Designing a minibinder against ribonuclease VapC

The target, ribonuclease VapC from Pseudomonadota: MYLLDTNIISELRKGGRADPGVTAFFATLAAEDIYLSVLTIGEIRRGLENIRNRGDREQAARLEAWLDMVVADYADRILGFDLDCAQLWGRLMSPSPQHPIDKQIAAIALIYDLTVVTRNTEDFKSTGVRCINPFSPPLVT

The starting binder, 79 residues long: DDDDDDEELRDILFFLGMLEVIKMVKEEGKPEEAIERFKIIMKMKEGDPSGIIKIFIDKLKKLGPKAKPIVEAMEEYIS

Predicted complex (target, then binder):
């Protein structure tokens, strides 16, 4: 059971030019094992509101309808940040308060017993959460 | 750049929509509804999603014959 970071999704949009490790990982992954956090929904809403605030109201309205459809249809795989997550997050933020959003994601993953899929595994090391980086290693020169 | 951020937003929404298409076929046995959902998603997209559609075609083919109608619809779109 996996909690996907948005940078994995962004890599997949490249199609045939996507990182082969990410592509191979996604090819073996069952769709029902893929989860997202409510923080990802918040990121989508922020991007939508940026479009609206710069005056592109027609695009913002179309994207809002799309987001509403996704939330209505996929809510059972979008994981919330509840009181148990908040208590754990407080433990993860002491003594080192760095990366507060990543630690919120880690708290969700720990409560639901998920593996975080991210390029930035270093940001999660202090949390004890299982995480994997599916990106291919850089070439040694 | 605003264009890269806007495209990331659409990519995330597209990805989630395609996961729903898989759910409709696999969990709900609704291949005709999955095709209609795919068509709605394709009306909302901008740019060329052929690369990511091919990845989802490969995933849908693993579901066997029940996915054949949606796989054919997606293949027609990118042909």
């Amino acid at each position: 059971m996996y909690l996907l970071d948005t940078n994995i999704i962004s890599e997949l949009r490249k199609g045939g030019r996507a990182d082969p490790g990410v592509t191979a990982f996604f090819a073996t992954l069952a769709a029902e094992d893929i989860y997202l956090s409510v923080l990802t929904i918040g990121e989508i809403r922020r991007g939508l509101e940026n479009i609206r605030n710069r005056g592109d109201r027609e695009q913002a309205a179309r994207l809002e309808a799309w987001l509403d459809m996704v939330v209505a249809d996929y809510a059972d795989r979008i994981l919330g940040f509840d009181l148990d997550c908040a208590q754990l997050w407080g433990r993860l933020m002491s003594p080192s308060p760095q990366h507060p959003i990543d630690k919120q994601i880690a708290a969700i993953a720990l409560i639901y017993d998920l593996t975080v899929v991210t390029r930035n595994t270093e940001d999660f090391k202090s949390t004890g959460v299982r995480c994997i980086n599916p990106f291919s290693p850089p070439l040694v020169t | 750049d605003d264009d890269d951020d806007d495209e990331e937003l659409r990519d995330i929404l597209f990805f989630l929509g395609m996961l729903e298409v898989i759910k409709m076929v696999k969990e709900e046995g609704k291949p005709e509804e999955a095709i209609e959902r795919f068509k709605i998603i394709m009306k909302m997209k901008e740019g060329d999603p052929s690369g990511i559609i091919k990845i989802f075609i490969d995933k849908l083919k693993k579901l066997g014959p029940k996915a054949k109608p949606i796989v054919e619809a997606m293949e027609e779109y990118i042909s």

The site is mostly helical. The binder's first helix lies along a nonpolar surface that includes target Ile9, Ile44, Trp66 and Val70, bordered by charged residues such as target Arg13 and Asp73. Its second helix meets target Trp66 and Met69, and its third meets target Phe26.

All structures and binding effects here are computer predictions, not measurements. Each candidate is made from the running best, initially the starting binder. Mutations and residues belong to the binder unless marked as the target's.

1. What does D11S do in the first helix? It comes out level with the running best in the prediction. Asp11 forms a salt bridge with target Arg13, while serine touches the arginine without pairing charges. That bridge appears dispensable, and the mutation is not kept.

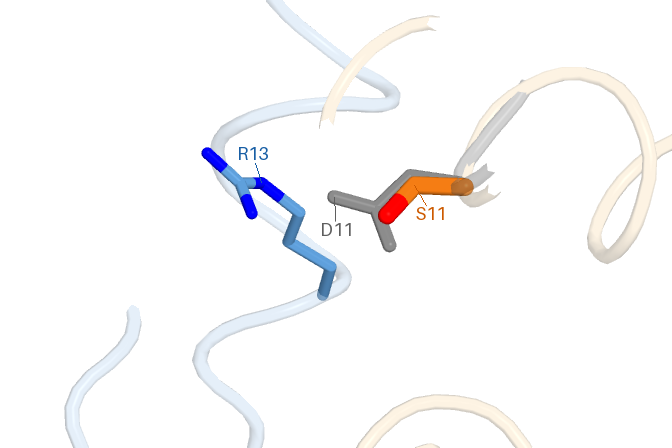
D11S beside target Arg13, with the old side chain gray, the new one orange and the target blue. Here and below, any dashes link polar atoms that lie close in one sampled model; the description keeps to bonds found in a majority of the models.

2. How does I55L fare in the third helix? The prediction is about the same. Leucine keeps isoleucine's contact with target Phe26 and also reaches target Leu12. The extra nonpolar contact brings no clear benefit, so the starting binder stays.

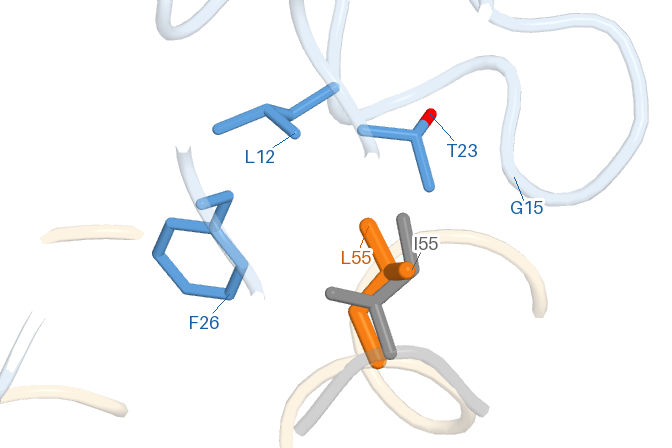
I55L among target Leu12, Gly15, Thr23 and Phe26.

3. What happens with I40Y in the second helix? It comes out neither ahead nor behind. Tyrosine rests on target Met69 as isoleucine does, and its larger ring finds no new partner. Ile40 remains.

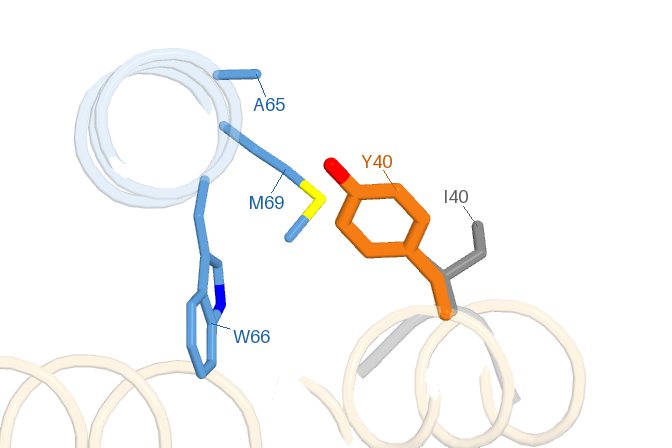
I40Y near target Ala65, Trp66 and Met69.

4. Where does L9M+E20A+R37Y land? It draws level in the prediction and is set aside. Met9 covers target Ile44, Gly47 and Leu48, as leucine does. Ala20 removes a negative charge close to target Asp73, while Tyr37 trades a salt bridge to that aspartate for a hydrogen bond. These effects may each be small, or they may cancel.

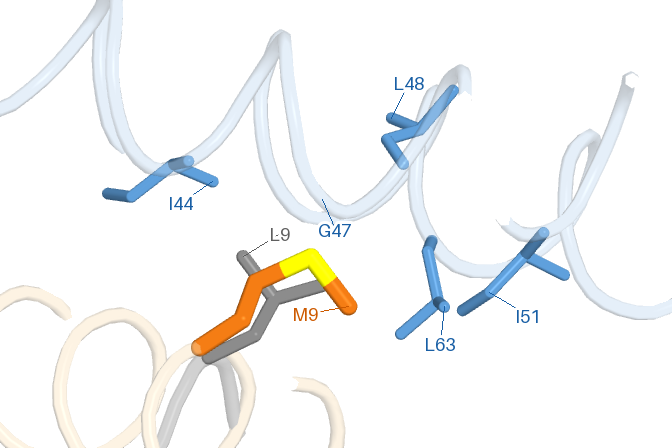
L9M among target Ile44, Gly47, Leu48, Ile51 and Leu63.

5. How does E8R+M44F+I55L compare? This candidate comes out ahead in the prediction and becomes the running best. Arg8 keeps glutamate's hydrogen bond to target Ser10, adds one to target Thr6 and, with the charge reversed, pairs with target Glu43. Where Met44 meets only target Trp66, the broad ring of Phe44 also covers target Arg62 and Met69. Leu55 again reaches target Leu12. Since I55L alone changes little, the other mutations are likelier causes, but their shares cannot be separated here.

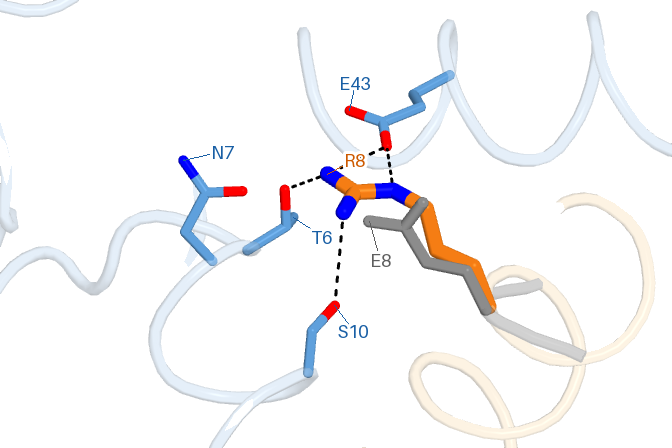
E8R with target Thr6, Asn7, Ser10 and Glu43.

6. What comes of E20P+I22L+P49A? The prediction hardly moves, and none is kept. Pro20 removes the like charge beside target Asp73 and touches target Tyr74, though proline tends to strain a helix. Leu22 retains the contact with target Ala31, and loop position 49 still has no steady partner. Elsewhere, Arg8 loses its salt bridge, so gains and losses may balance.

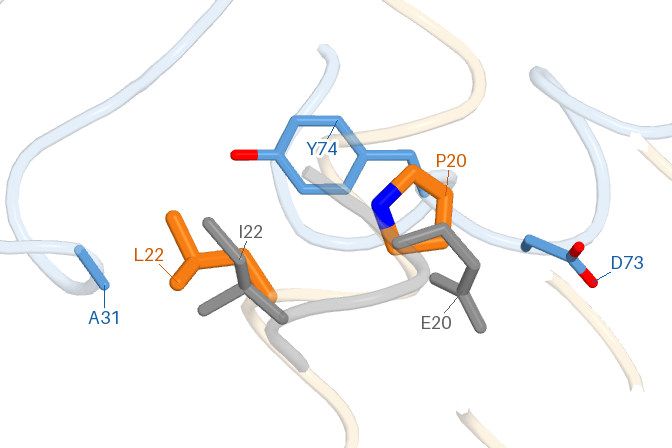
E20P and I22L near target Ala31, Asp73 and Tyr74.

7. What is the effect of K62I? It finishes even with the running best, which stays. Lys62 donates a hydrogen bond to the backbone of target Ala27, whereas isoleucine makes no lasting contact. That bond seems to contribute little.

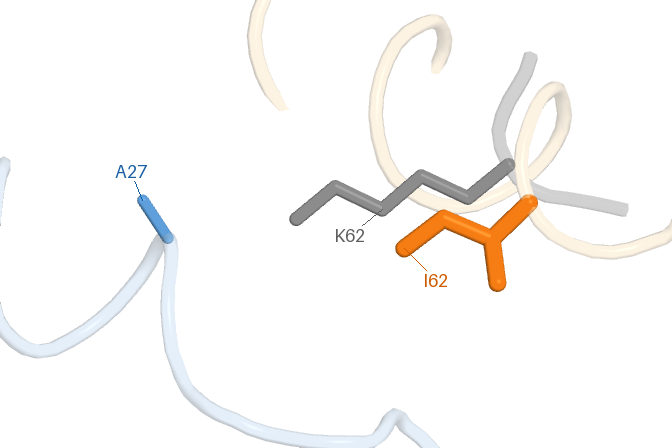
K62I beside target Ala27.

8. How does E7Q+I12G+E46L turn out? It falls far behind in the prediction and is dropped. Ile12 sits against target Thr6 and Ile44, while glycine only grazes target Ile9. Gln7 keeps the contact with target Arg13, and Leu46 loses a faint one with target Arg62. I12G is the likeliest cause, since glycine removes nonpolar bulk and loosens helices, but it is not tested alone.

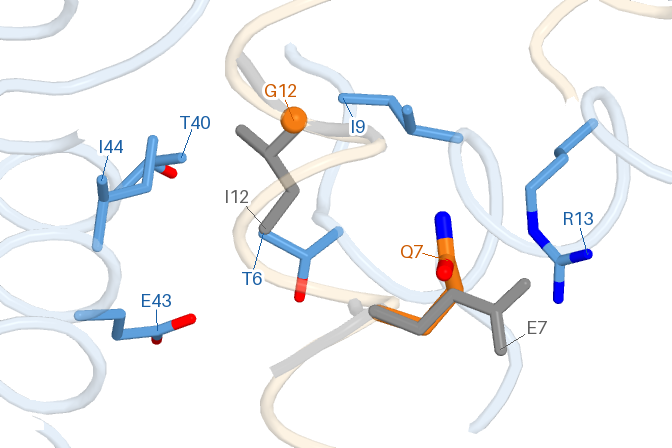
I12G and E7Q with target Thr6, Ile9, Arg13 and Ile44.

9. What does G17S do in the first helix? The prediction puts it ahead, and Ser17 joins the running best. Glycine has no steady target contact, whereas serine forms a hydrogen bond with target Trp66. The neighboring Leu16 gains a backbone hydrogen bond to target Tyr74, although salt bridges to target Asp76 and Arg77 disappear. A small polar side chain plausibly helps seat the helix here.

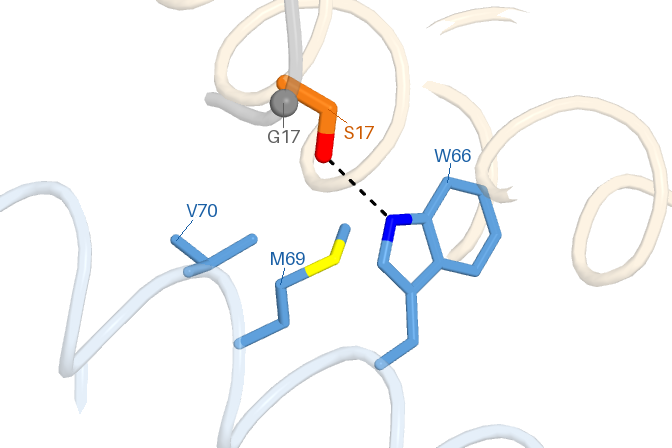
G17S near target Trp66, Met69 and Val70.

10. Where does S17G+F44M+A67S stand? It comes out far behind, leaving the running best unchanged. Gly17 gives up the hydrogen bond to target Trp66, and Met44 still touches that tryptophan but loses target Ala65 and Met69. Position 67 has no steady target contact either way. The two reversions probably explain the predicted loss, in unknown proportions.

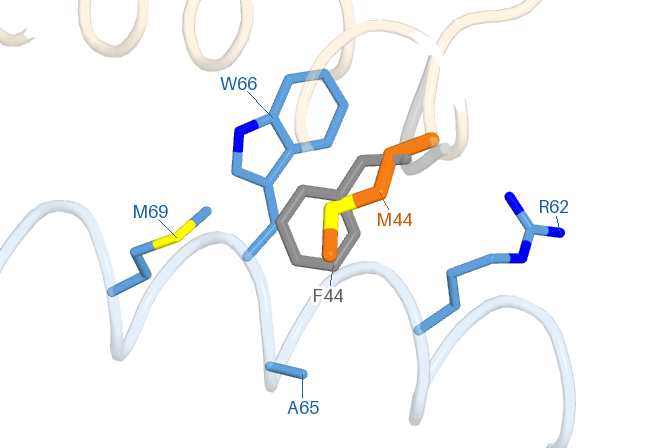
F44M against target Arg62, Ala65, Trp66 and Met69.

11. What about F44I alone? It comes out behind in the prediction, so Phe44 stays. Isoleucine holds on to target Trp66 but lacks the ring's contacts with target Ala65 and Met69. This isolates position 44 and suggests that reach across the target helix matters, beyond simply being nonpolar.

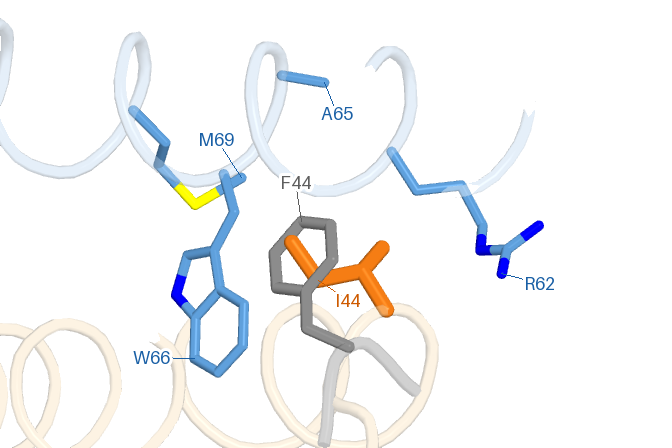
F44I against target Arg62, Ala65, Trp66 and Met69.

12. How does R10V+D11M+I40R fare? The result is roughly a tie, and nothing carries forward. Val10 keeps target Trp66 but loses arginine's hydrogen bond to target Gln59 and its contact with target Leu63. Met11 touches target Arg13 without a salt bridge, and Arg40 settles more fully on target Met69. As with D11S, the lost polar contacts seem replaceable.

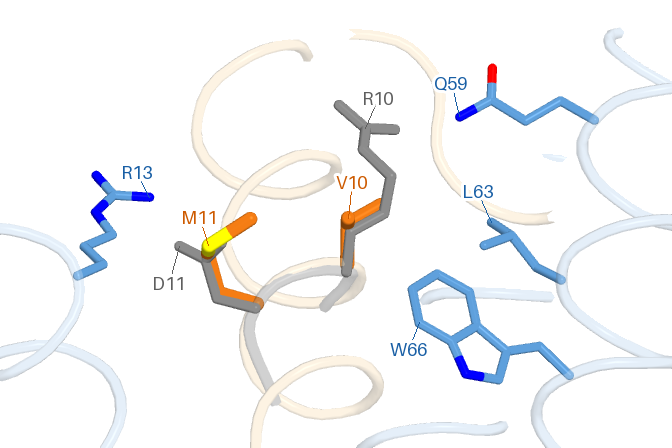
R10V and D11M with target Arg13, Gln59, Leu63 and Trp66.

13. What follows from I41V in the second helix? The prediction is essentially unchanged, and Ile41 stays. Isoleucine only brushes target Trp66 and Met69, while the smaller valine rests on the tryptophan. Either branched side chain appears to serve.

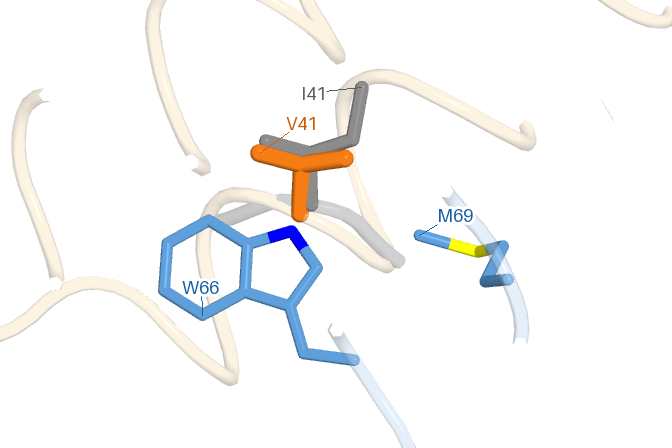
I41V beside target Trp66 and Met69.

14. How does K59V compare in the third helix? It comes out level and is not adopted. Lys59 lies on target Phe26 and forms hydrogen bonds to the backbone of target Phe26, Ala27 and Leu29. Valine cannot make these bonds, but it fits against target Thr23, Phe26 and Ala27, which may compensate.

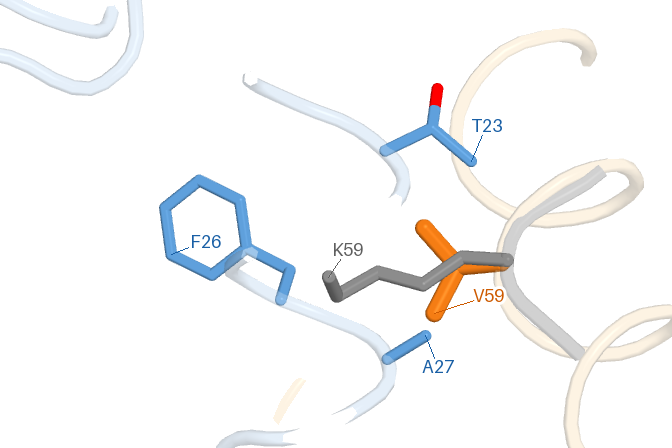
K59V near target Thr23, Phe26 and Ala27, with the old binder laid onto the new pose.

15. What happens with L13Q in the first helix? The prediction places it far behind, so Leu13 remains. Leucine nestles among target Ile44, Trp66, Leu67 and Val70. Glutamine keeps all but the valine, and Leu16 loses its backbone hydrogen bond to target Tyr74. Burying a polar amide among nonpolar side chains is probably costly, even when most contacts survive.

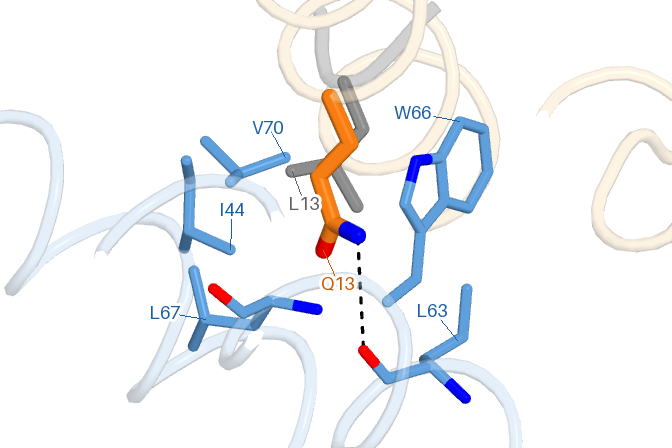
L13Q among target Ile44, Leu63, Trp66, Leu67 and Val70.

16. Where does I52M land? It comes out ahead in the prediction and becomes the running best. Ile52, in the third helix, touches target Arg13, while the longer, flexible methionine also reaches target Leu12. Fuller coverage of this patch may explain the gain, along with new contacts from Arg8 to target Arg13 and from Glu46 to target Arg62.

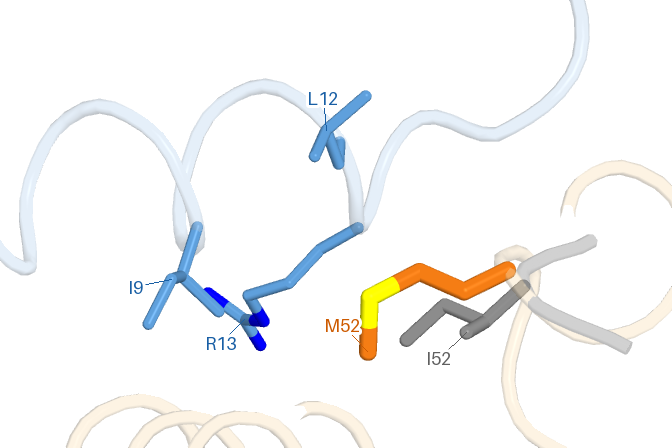
I52M with target Ile9, Leu12 and Arg13.

17. What does K59M do? It ends up far behind in the prediction and is discarded. Methionine loses lysine's backbone hydrogen bonds and its contact with target Phe26, merely skimming target Leu29 and Ala31. Valine also lacks those bonds yet holds level in the previous running best, so the likely problem is losing them with no close packing in return.

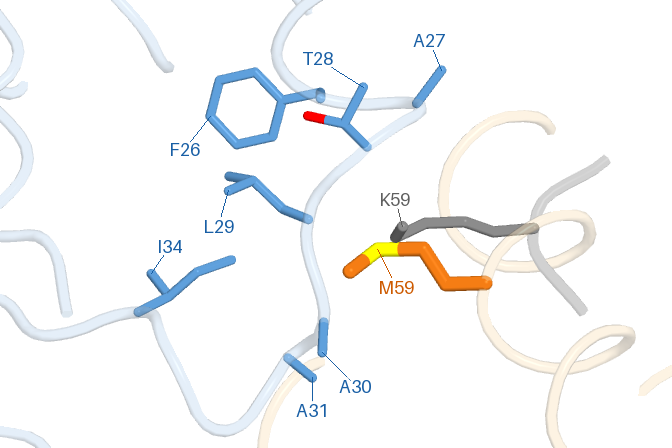
K59M near target Phe26, Ala27, Leu29 and Ala31.

The overall best is candidate 16, which carries E8R+G17S+M44F+I52M+I55L and comes out far ahead of the starting binder, with a confidently predicted interface.

Its sequence: DDDDDDERLRDILFFLSMLEVIKMVKEEGKPEEAIERFKIIMKFKEGDPSGMIKLFIDKLKKLGPKAKPIVEAMEEYIS

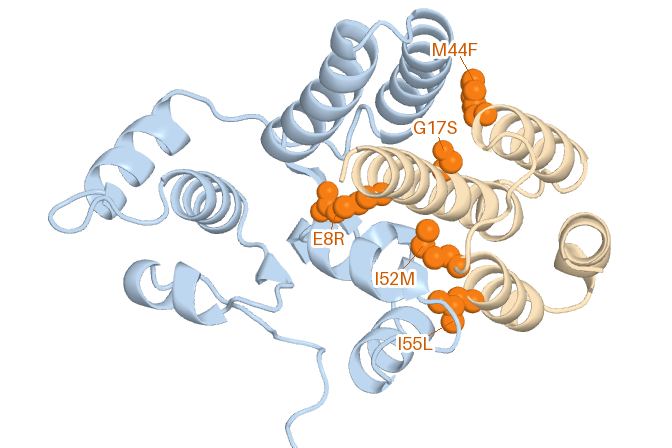
The final complex, with the target pale blue, the binder pale orange and side chains that differ from the start as orange spheres.

For this target, the predictions favor a nonpolar face on the first helix, with Leu13 and probably Ile12 against the patch around target Ile44. They favor a small hydrogen-bonding serine at 17 beside target Trp66, a broad aromatic ring at 44 spanning target Trp66 and Met69, and a long nonpolar methionine at 52 reaching target Leu12. Arginine at 8, facing target Glu43, may help but is not isolated. Position 59 appears to need a hold near target Phe26, through either lysine's hydrogen bonds or valine's compact packing.

Positions 11, 40, 41, 55 and 62 tolerate the substitutions tried. The predictions argue against glutamine at 13, glycine at 17 and probably at 12, smaller side chains at 44, and methionine at 59.